A lone histidine sits in a loop at one end of the binding site on ATP synthase subunit delta from Parachlamydia, offering a ring that can both pack and form hydrogen bonds. Further along lies a helix that mixes greasy and charged side chains.

Target: MKRALSLQYAKALFRSTDALEQLNQWQSHLKAFEDMLKQSSDFQRFLISTQFSQEEKKRVLQKCYKDHFDLKFLDFIAYIVKQQKLSHLPLIIQEFSRMLNEKAGVLQAELVTAHPMDPKIIEDLKEKLKKAYQKEIKMDQQINPSIIGGGVLTIGNQMWDFSIKSRLKQMKQTLLTEIRQES

Starting design, a three-helix minibinder: SSKERLLKFEQKTIKLLDEMEKKLEENKKDPLKQRKIMKKYKKKIEKAGKKYGKGNKLVQKVYKKVMKEYKEAEKIAENNAKIYEKYYLNQ

Predicted starting complex, target first:
């Protein structure tokens, strides 16, 4: 229910342009607006309040943010406020991002490794993921030595942890589990 | 008793794993030293497995499970060390 309605709002903005550049910009705008709401409870309360007219809310949005957001985006926000669905914004962002990635034919992946990896291994991993998902892969790589060795791959809601740190945790858990079973 | 030796083995091995993890984190910029640390602690865990596992099937069972996981972690450390040698030492 809440996801289906949030998809409808995301579609309304998404279909208003064919330009991938504009869609990328609006994704950034949605995230920035969400962050501003989290930083100001007074602003959020103002937008949700029934004490102010829709015209007053729209005027404030335009006056305060026309230099940060394009007018079409501000009209979209005003519409969500009018429909009293501002609480759906996190799901609207999620659905908009999903449609944008699907349109671009790109699957976002994050790879965290303890040490720099052989670029050939990285390309082989990308090829395997591309075949498995039938999409281009945008892989963000990070180095985090605190996992000691190996890496962690995240795609969507799936995570594969092949780090030394995780292996050590598993070994300790095995030792603790056997104590409980044998006692 | 058999359960007392299992407990001692498990307590000793957890202590060794904690010590090793600390040393690995202290040497996070040096995959060659991390490989050496893992080889050193493998021998310490093997020694504990012999000490507490002689004539003790409970310890032997747990030892085998732990060493299976340890070998997988050791493969990761070896691969890290080989990449480091290839790109940073063998110029």

The structures and effects described here are a model's predictions, plausible but never measured. The binder has 91 residues, so every higher number belongs to the target, including that histidine, His115. All replacements are in the binder, and each mutant is built on the running best, initially the starting design.

With phenylalanine in place of Leu7, predicted affinity comes out even. Both side chains rest against Ile179 from helix 1, so the larger ring finds no new partner.

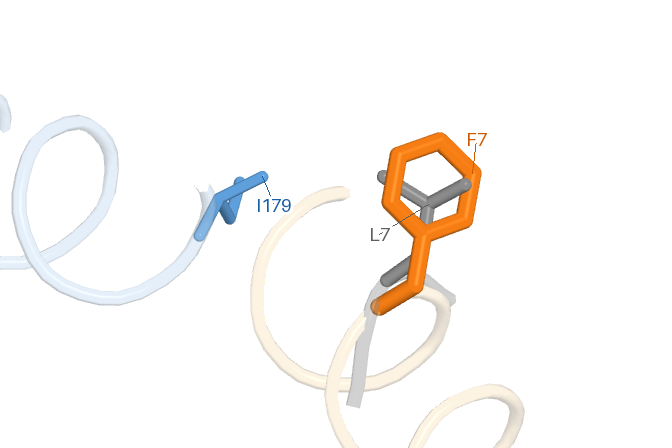
Phenylalanine in place of Leu7 beside Ile179, with the old side chain gray, the new one orange and target residues blue. Here and below, any dashes link polar atoms that lie close in one sampled model; the text counts only contacts that most of the models share.

With valine in place of Phe9, tyrosine in place of Pro31 and isoleucine in place of Tyr70, the modelled complex weakens sharply. Originally, Phe9 grazes Leu175, Pro31 lies against His115, and Tyr70 meets Met171. The mutant yields no reliable binding arrangement, so its contacts cannot tell us which replacement is responsible.

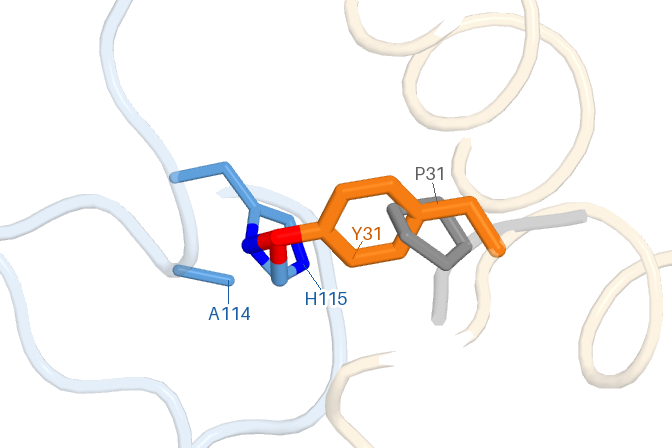
Tyrosine in place of Pro31, near Ala114 and His115.

Note on leucine in place of Val62, asparagine in place of Lys65 and isoleucine in place of Glu69: predicted binding goes up. These helix 3 positions face the target helix. Leu62 adds Thr174 and Leu175 to its contact with Glu178, while Ile69 lies across Arg167, Gln170 and Met171. The salt bridges of Lys65 and Glu69 disappear, though Glu72 now pairs with Arg167. Broader nonpolar packing probably outweighs the lost charges. This mutant becomes the running best.

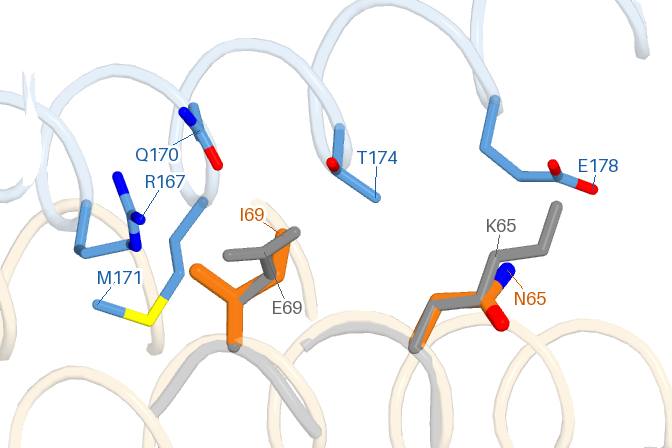
Isoleucine in place of Glu69 and asparagine in place of Lys65, with Arg167, Gln170, Met171, Thr174 and Glu178.

The predicted affinity conferred by lysine in place of Ser2, glutamate in place of Lys28, arginine in place of Ile69 and glutamate in place of Asn80 roughly equals that of the running best. Position 2 stays off the interface. Glu80 hydrogen-bonds to His115 and the Gly150 backbone, and the backbone of Glu28 also bonds to His115, but Arg69 retains only Met171. Gains and losses may cancel, and nothing is carried forward.

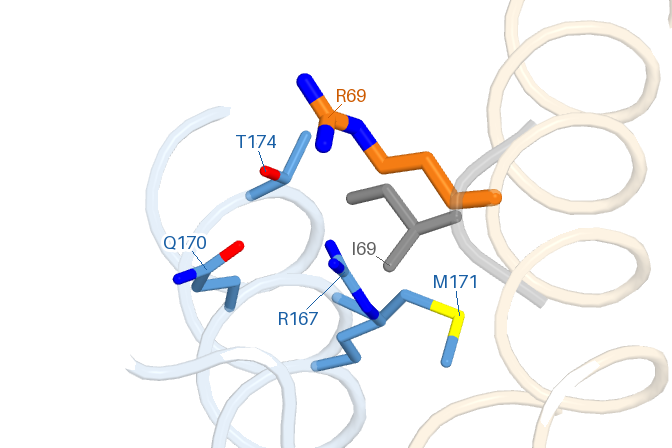
Arginine in place of Ile69, with Arg167, Gln170, Met171 and Thr174.

With tyrosine in place of Ile14, modelled recognition of the target is intact. The ring keeps Leu175 and Leu176 and also reaches Lys172, without earning a place in the running best.

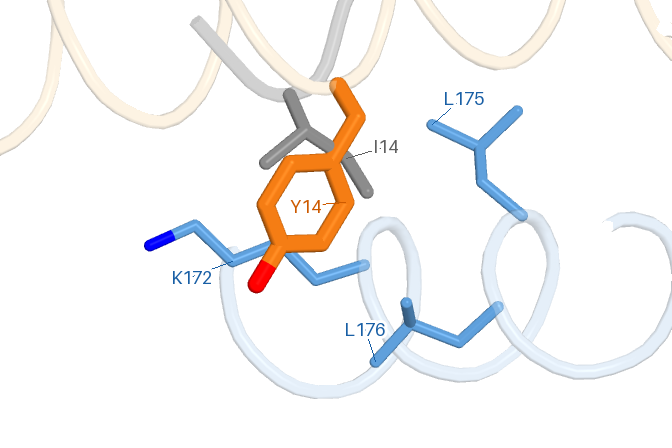
Tyrosine in place of Ile14, with Lys172, Leu175 and Leu176.

With arginine in place of Leu6, tyrosine in place of Glu25 and phenylalanine in place of Ala77, predicted affinity comes out far behind. Arg6 gains a salt bridge to Glu182, Tyr25 stays on Ile148, and Phe77 reaches Gly149 and Ile164. Meanwhile Ile14, Leu24 and Leu62 each lose a packing partner. The added bulk may disturb the fit.

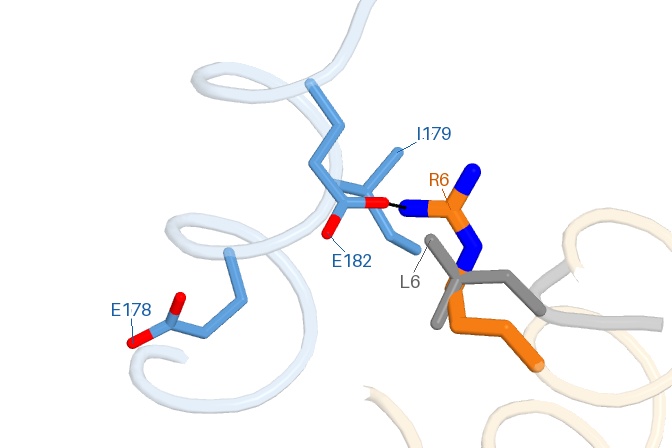
Arginine in place of Leu6, with Glu178, Ile179 and Glu182.

With lysine in place of Glu10, the modelled complex holds about as before. The side chain keeps Leu175 and releases Ile179. Charge seems to matter little here, perhaps because either residue can pack through its carbon stem.

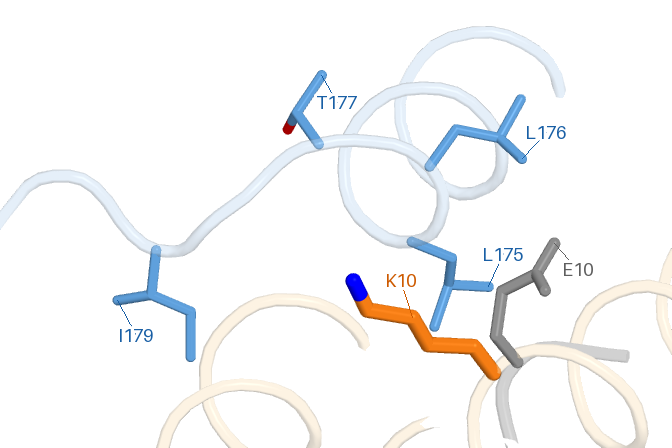
Lysine in place of Glu10, with Leu175, Leu176, Thr177 and Ile179.

Note on lysine in place of Glu10, tyrosine in place of Ile14, leucine in place of Glu25 and phenylalanine in place of Asn79: predicted binding goes up. Lys10 bonds to the Glu178 backbone, and Tyr14 meets Lys172 and Leu175. Leu25 adds Ser146 to its contact with Ile148, and Phe79 brings a previously idle position onto Met117 and Ile121. The first two replacements are neutral alone, which suggests that the new loop-side packing or the combination matters. All four enter the running best.

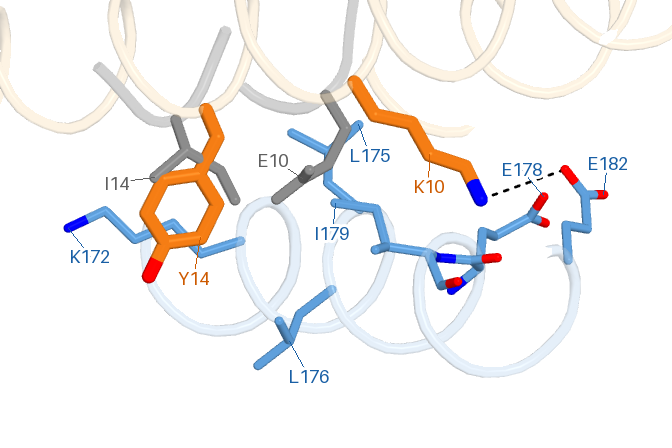
Lysine in place of Glu10 and tyrosine in place of Ile14, with Lys172, Leu175, Glu178 and Ile179.

The affinity expected from lysine in place of Leu7, leucine in place of Lys10 and leucine in place of Thr13 about equals that of the running best. Lys7 reaches Glu182, Leu10 trades a hydrogen bond for packing on Glu178 and Ile179, and Leu13 stays on Leu175. Extra nonpolar surface here brings no evident reward.

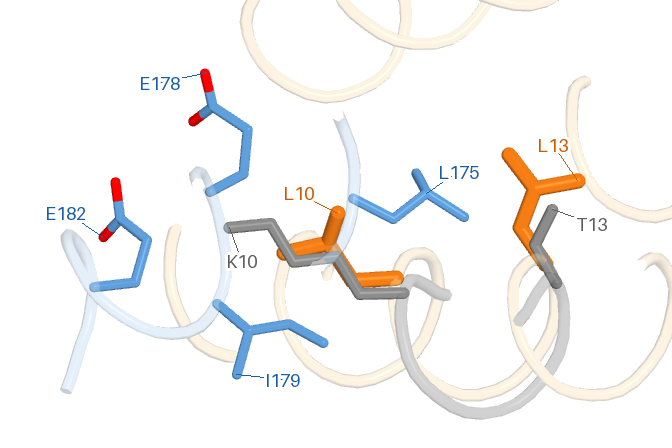
Leucine in place of both Lys10 and Thr13, with Leu175, Glu178, Ile179 and Glu182.

With methionine in place of Phe79, predicted recognition is intact. Methionine lets go of Met117 and Ile121, while Tyr87 gains a hydrogen bond to Asp118. Phe79 stays in the running best, but its ring appears dispensable.

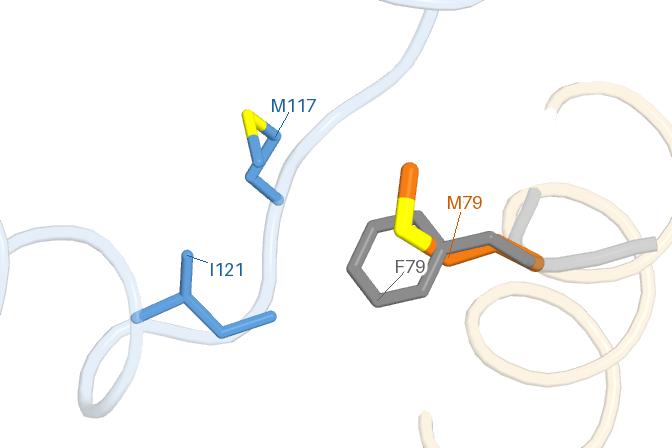
Methionine in place of Phe79, near Met117 and Ile121.

With aspartate in place of Asn80, predicted affinity comes out ahead. The asparagine hydrogen-bonds to His115, whereas the aspartate packs against that ring and bonds to the Gly150 backbone. Gln34, in helix 2, gains hydrogen bonds to His115 and the Ile148 backbone. A carboxylate is a good acceptor for a backbone NH, and this short one probably helps organize the network. Asp80 joins the running best.

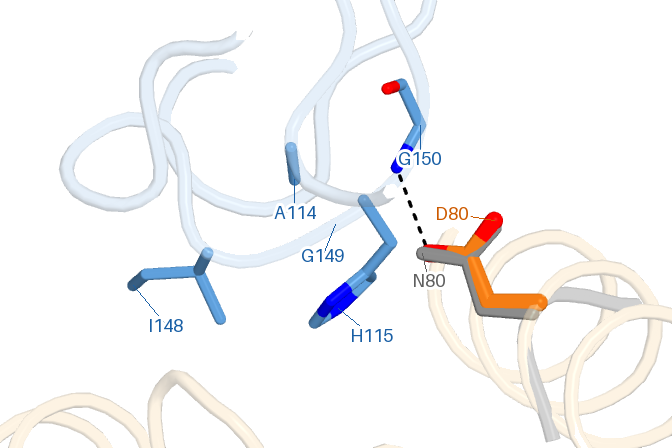
Aspartate in place of Asn80, with His115, Ile148, Gly149 and Gly150.

With methionine in place of Tyr14, aspartate in place of Glu21, leucine in place of Pro31 and isoleucine in place of Glu72, the modelled complex weakens. Met14 and Leu31 keep their partners, and Asp21 adds a salt bridge to Lys165. However, Ile72 cannot pair with the charge of Arg167, and Lys28 and Gln34 lose their hydrogen bonds to the target loops. These polar losses are a plausible cause.

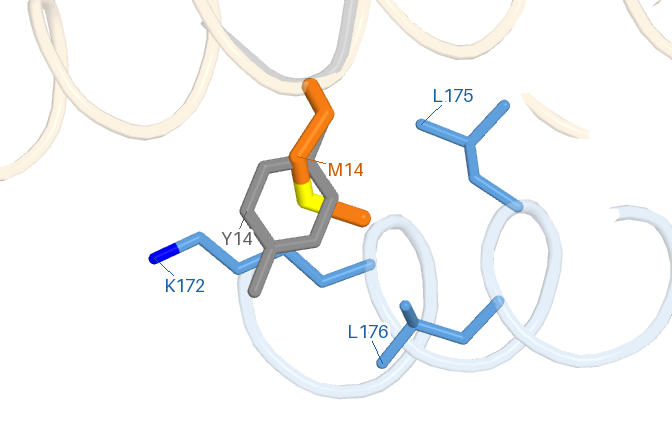
Methionine in place of Tyr14, with Lys172, Leu175 and Leu176.

Note on histidine in place of Leu7, phenylalanine in place of Glu21, arginine in place of Glu72 and leucine in place of Ala77: predicted binding goes down. His7 and Leu77 make little or no contact. Phe21 reaches Ile148 but forfeits the salt bridge to Lys172, and Arg72 puts a like charge near Arg167. Both Gln34 hydrogen bonds also vanish, so the cost is again probably polar.

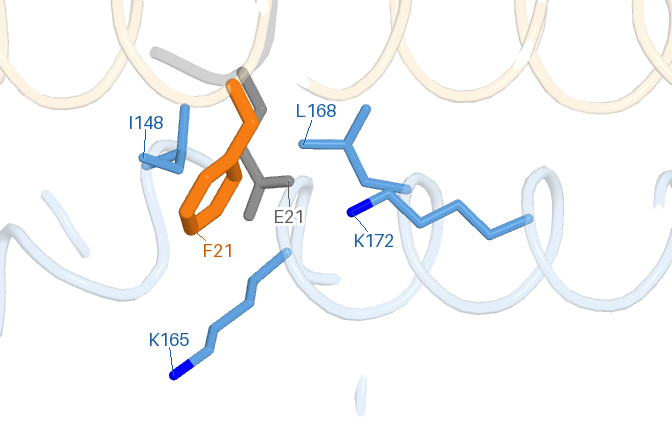
Phenylalanine in place of Glu21, with Ile148, Lys165, Leu168 and Lys172.

The predicted affinity conferred by isoleucine in place of Leu17, tyrosine in place of Leu24, asparagine in place of Pro31 and glutamine in place of Ala73 trails far behind that of the running best. Ile17 exchanges Met171 for Leu168, and Gln73 leaves Arg167 for Ile164. Tyr24 bonds to the Ile148 backbone and Asn31 to His115, but the hydrogen bonds from Lys28 and Gln34 are lost. New bonds apparently cannot make up for disturbing the existing fit.

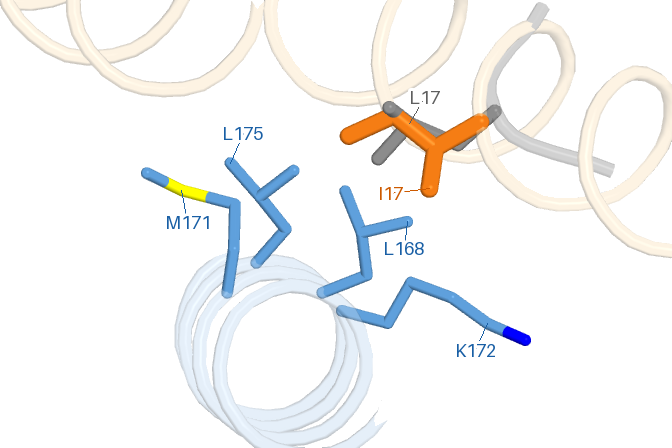
Isoleucine in place of Leu17, with Leu168, Met171, Lys172 and Leu175.

With glutamine in place of Asp18, glutamate in place of Leu25, threonine in place of Pro31 and phenylalanine in place of Ala77, modelled recognition is poorer. Gln18 loses the salt bridge to Lys172, while Glu25 gains one to Lys165 but leaves Ser146. Phe77 presses on Ile164 and the binder shifts, loosening the hold of positions 31, 34 and 80 on His115. Crowding is one possible explanation.

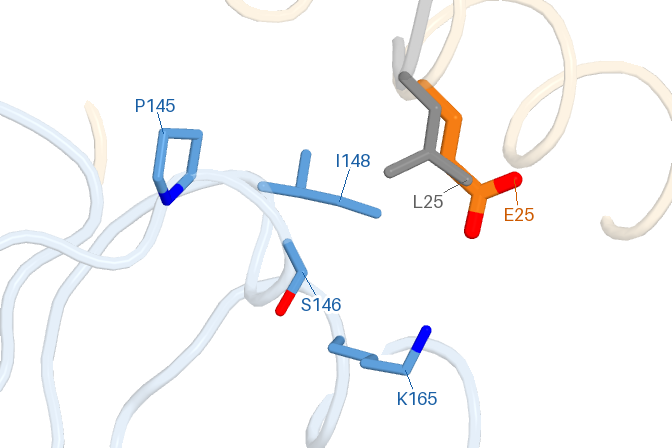
Glutamate in place of Leu25, with Pro145, Ser146, Ile148 and Lys165.

With arginine in place of Lys10, threonine in place of Ile69, tyrosine in place of Glu72 and phenylalanine in place of Tyr87, predicted affinity comes out even. Arg10 swaps packing for bonds to the backbone of Leu175 and Leu176, Thr69 preserves all of isoleucine's partners, and Phe87 drifts from Pro119. Tyr72 lies against Arg167, suggesting that a ring can substitute for the salt bridge.

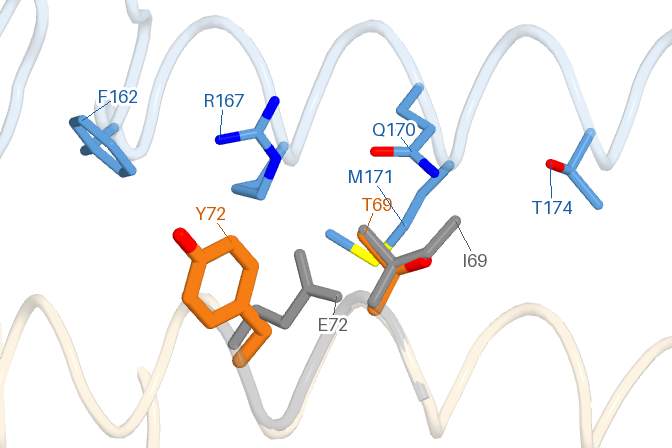
Threonine in place of Ile69 and tyrosine in place of Glu72, with Arg167, Gln170 and Met171.

With serine in place of Leu17, isoleucine in place of Leu25, alanine in place of Asp80 and phenylalanine in place of Tyr87, the modelled complex weakens. Ser17 loses Met171, Ile25 loses Ser146, and Phe87 moves from Pro119 to Asp118. Ala80 cannot make the side-chain bond to Gly150. The smaller residues at 17 and 80 are likely contributors, though neither is tested alone.

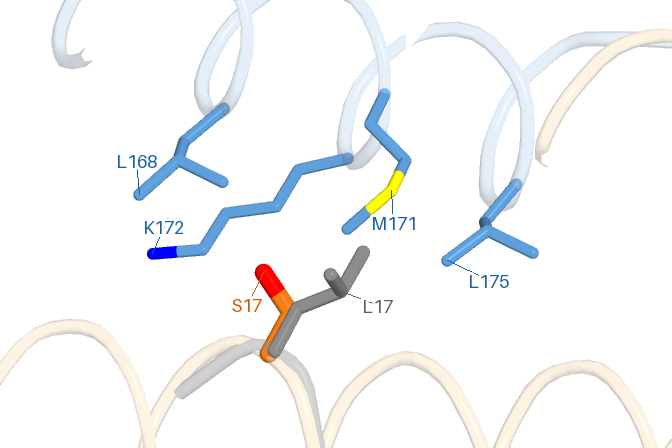
Serine in place of Leu17, with Leu168, Met171, Lys172 and Leu175.

The best design overall is the Asp80 mutant, confidently modelled and predicted to bind far better than the start. It also carries Lys10, Tyr14, Leu25, Leu62, Asn65, Ile69 and Phe79.

Final design: SSKERLLKFKQKTYKLLDEMEKKLLENKKDPLKQRKIMKKYKKKIEKAGKKYGKGNKLVQKLYKNVMKIYKEAEKIAEFDAKIYEKYYLNQ

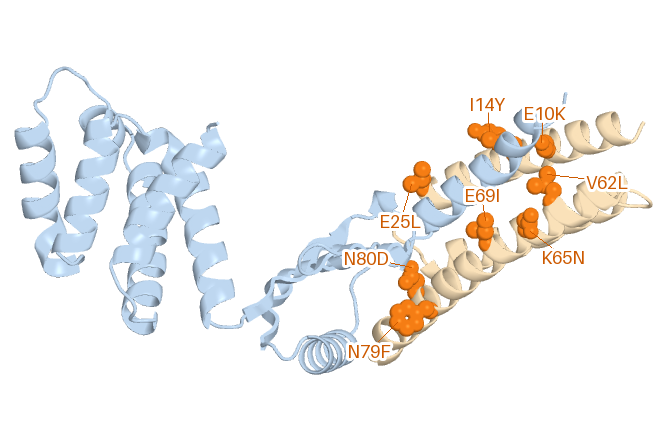
The final complex, with the target pale blue, the binder pale orange and side chains that differ from the start as orange spheres.

The predictions favor nonpolar cover for the target helix around Met171 and Leu175, supplied by Leu17, Leu62, Val66, Tyr70 and a branched residue at 69, with Leu24 and Leu25 covering Ile148. At the loops, they favor Asp80 against His115 and Gly150, supported by Gln34. Acidic residues at 18 and 21 suit Lys172, and a glutamate or possibly an aromatic ring at 72 suits Arg167. Positions 7, 10, 14 and 79 tolerate some variety.

The predictions argue against replacing Pro31 or Leu17, enlarging Ala77, or giving up salt bridges to Lys172. Each of these appears only in combination with other replacements, so the individual blame remains uncertain.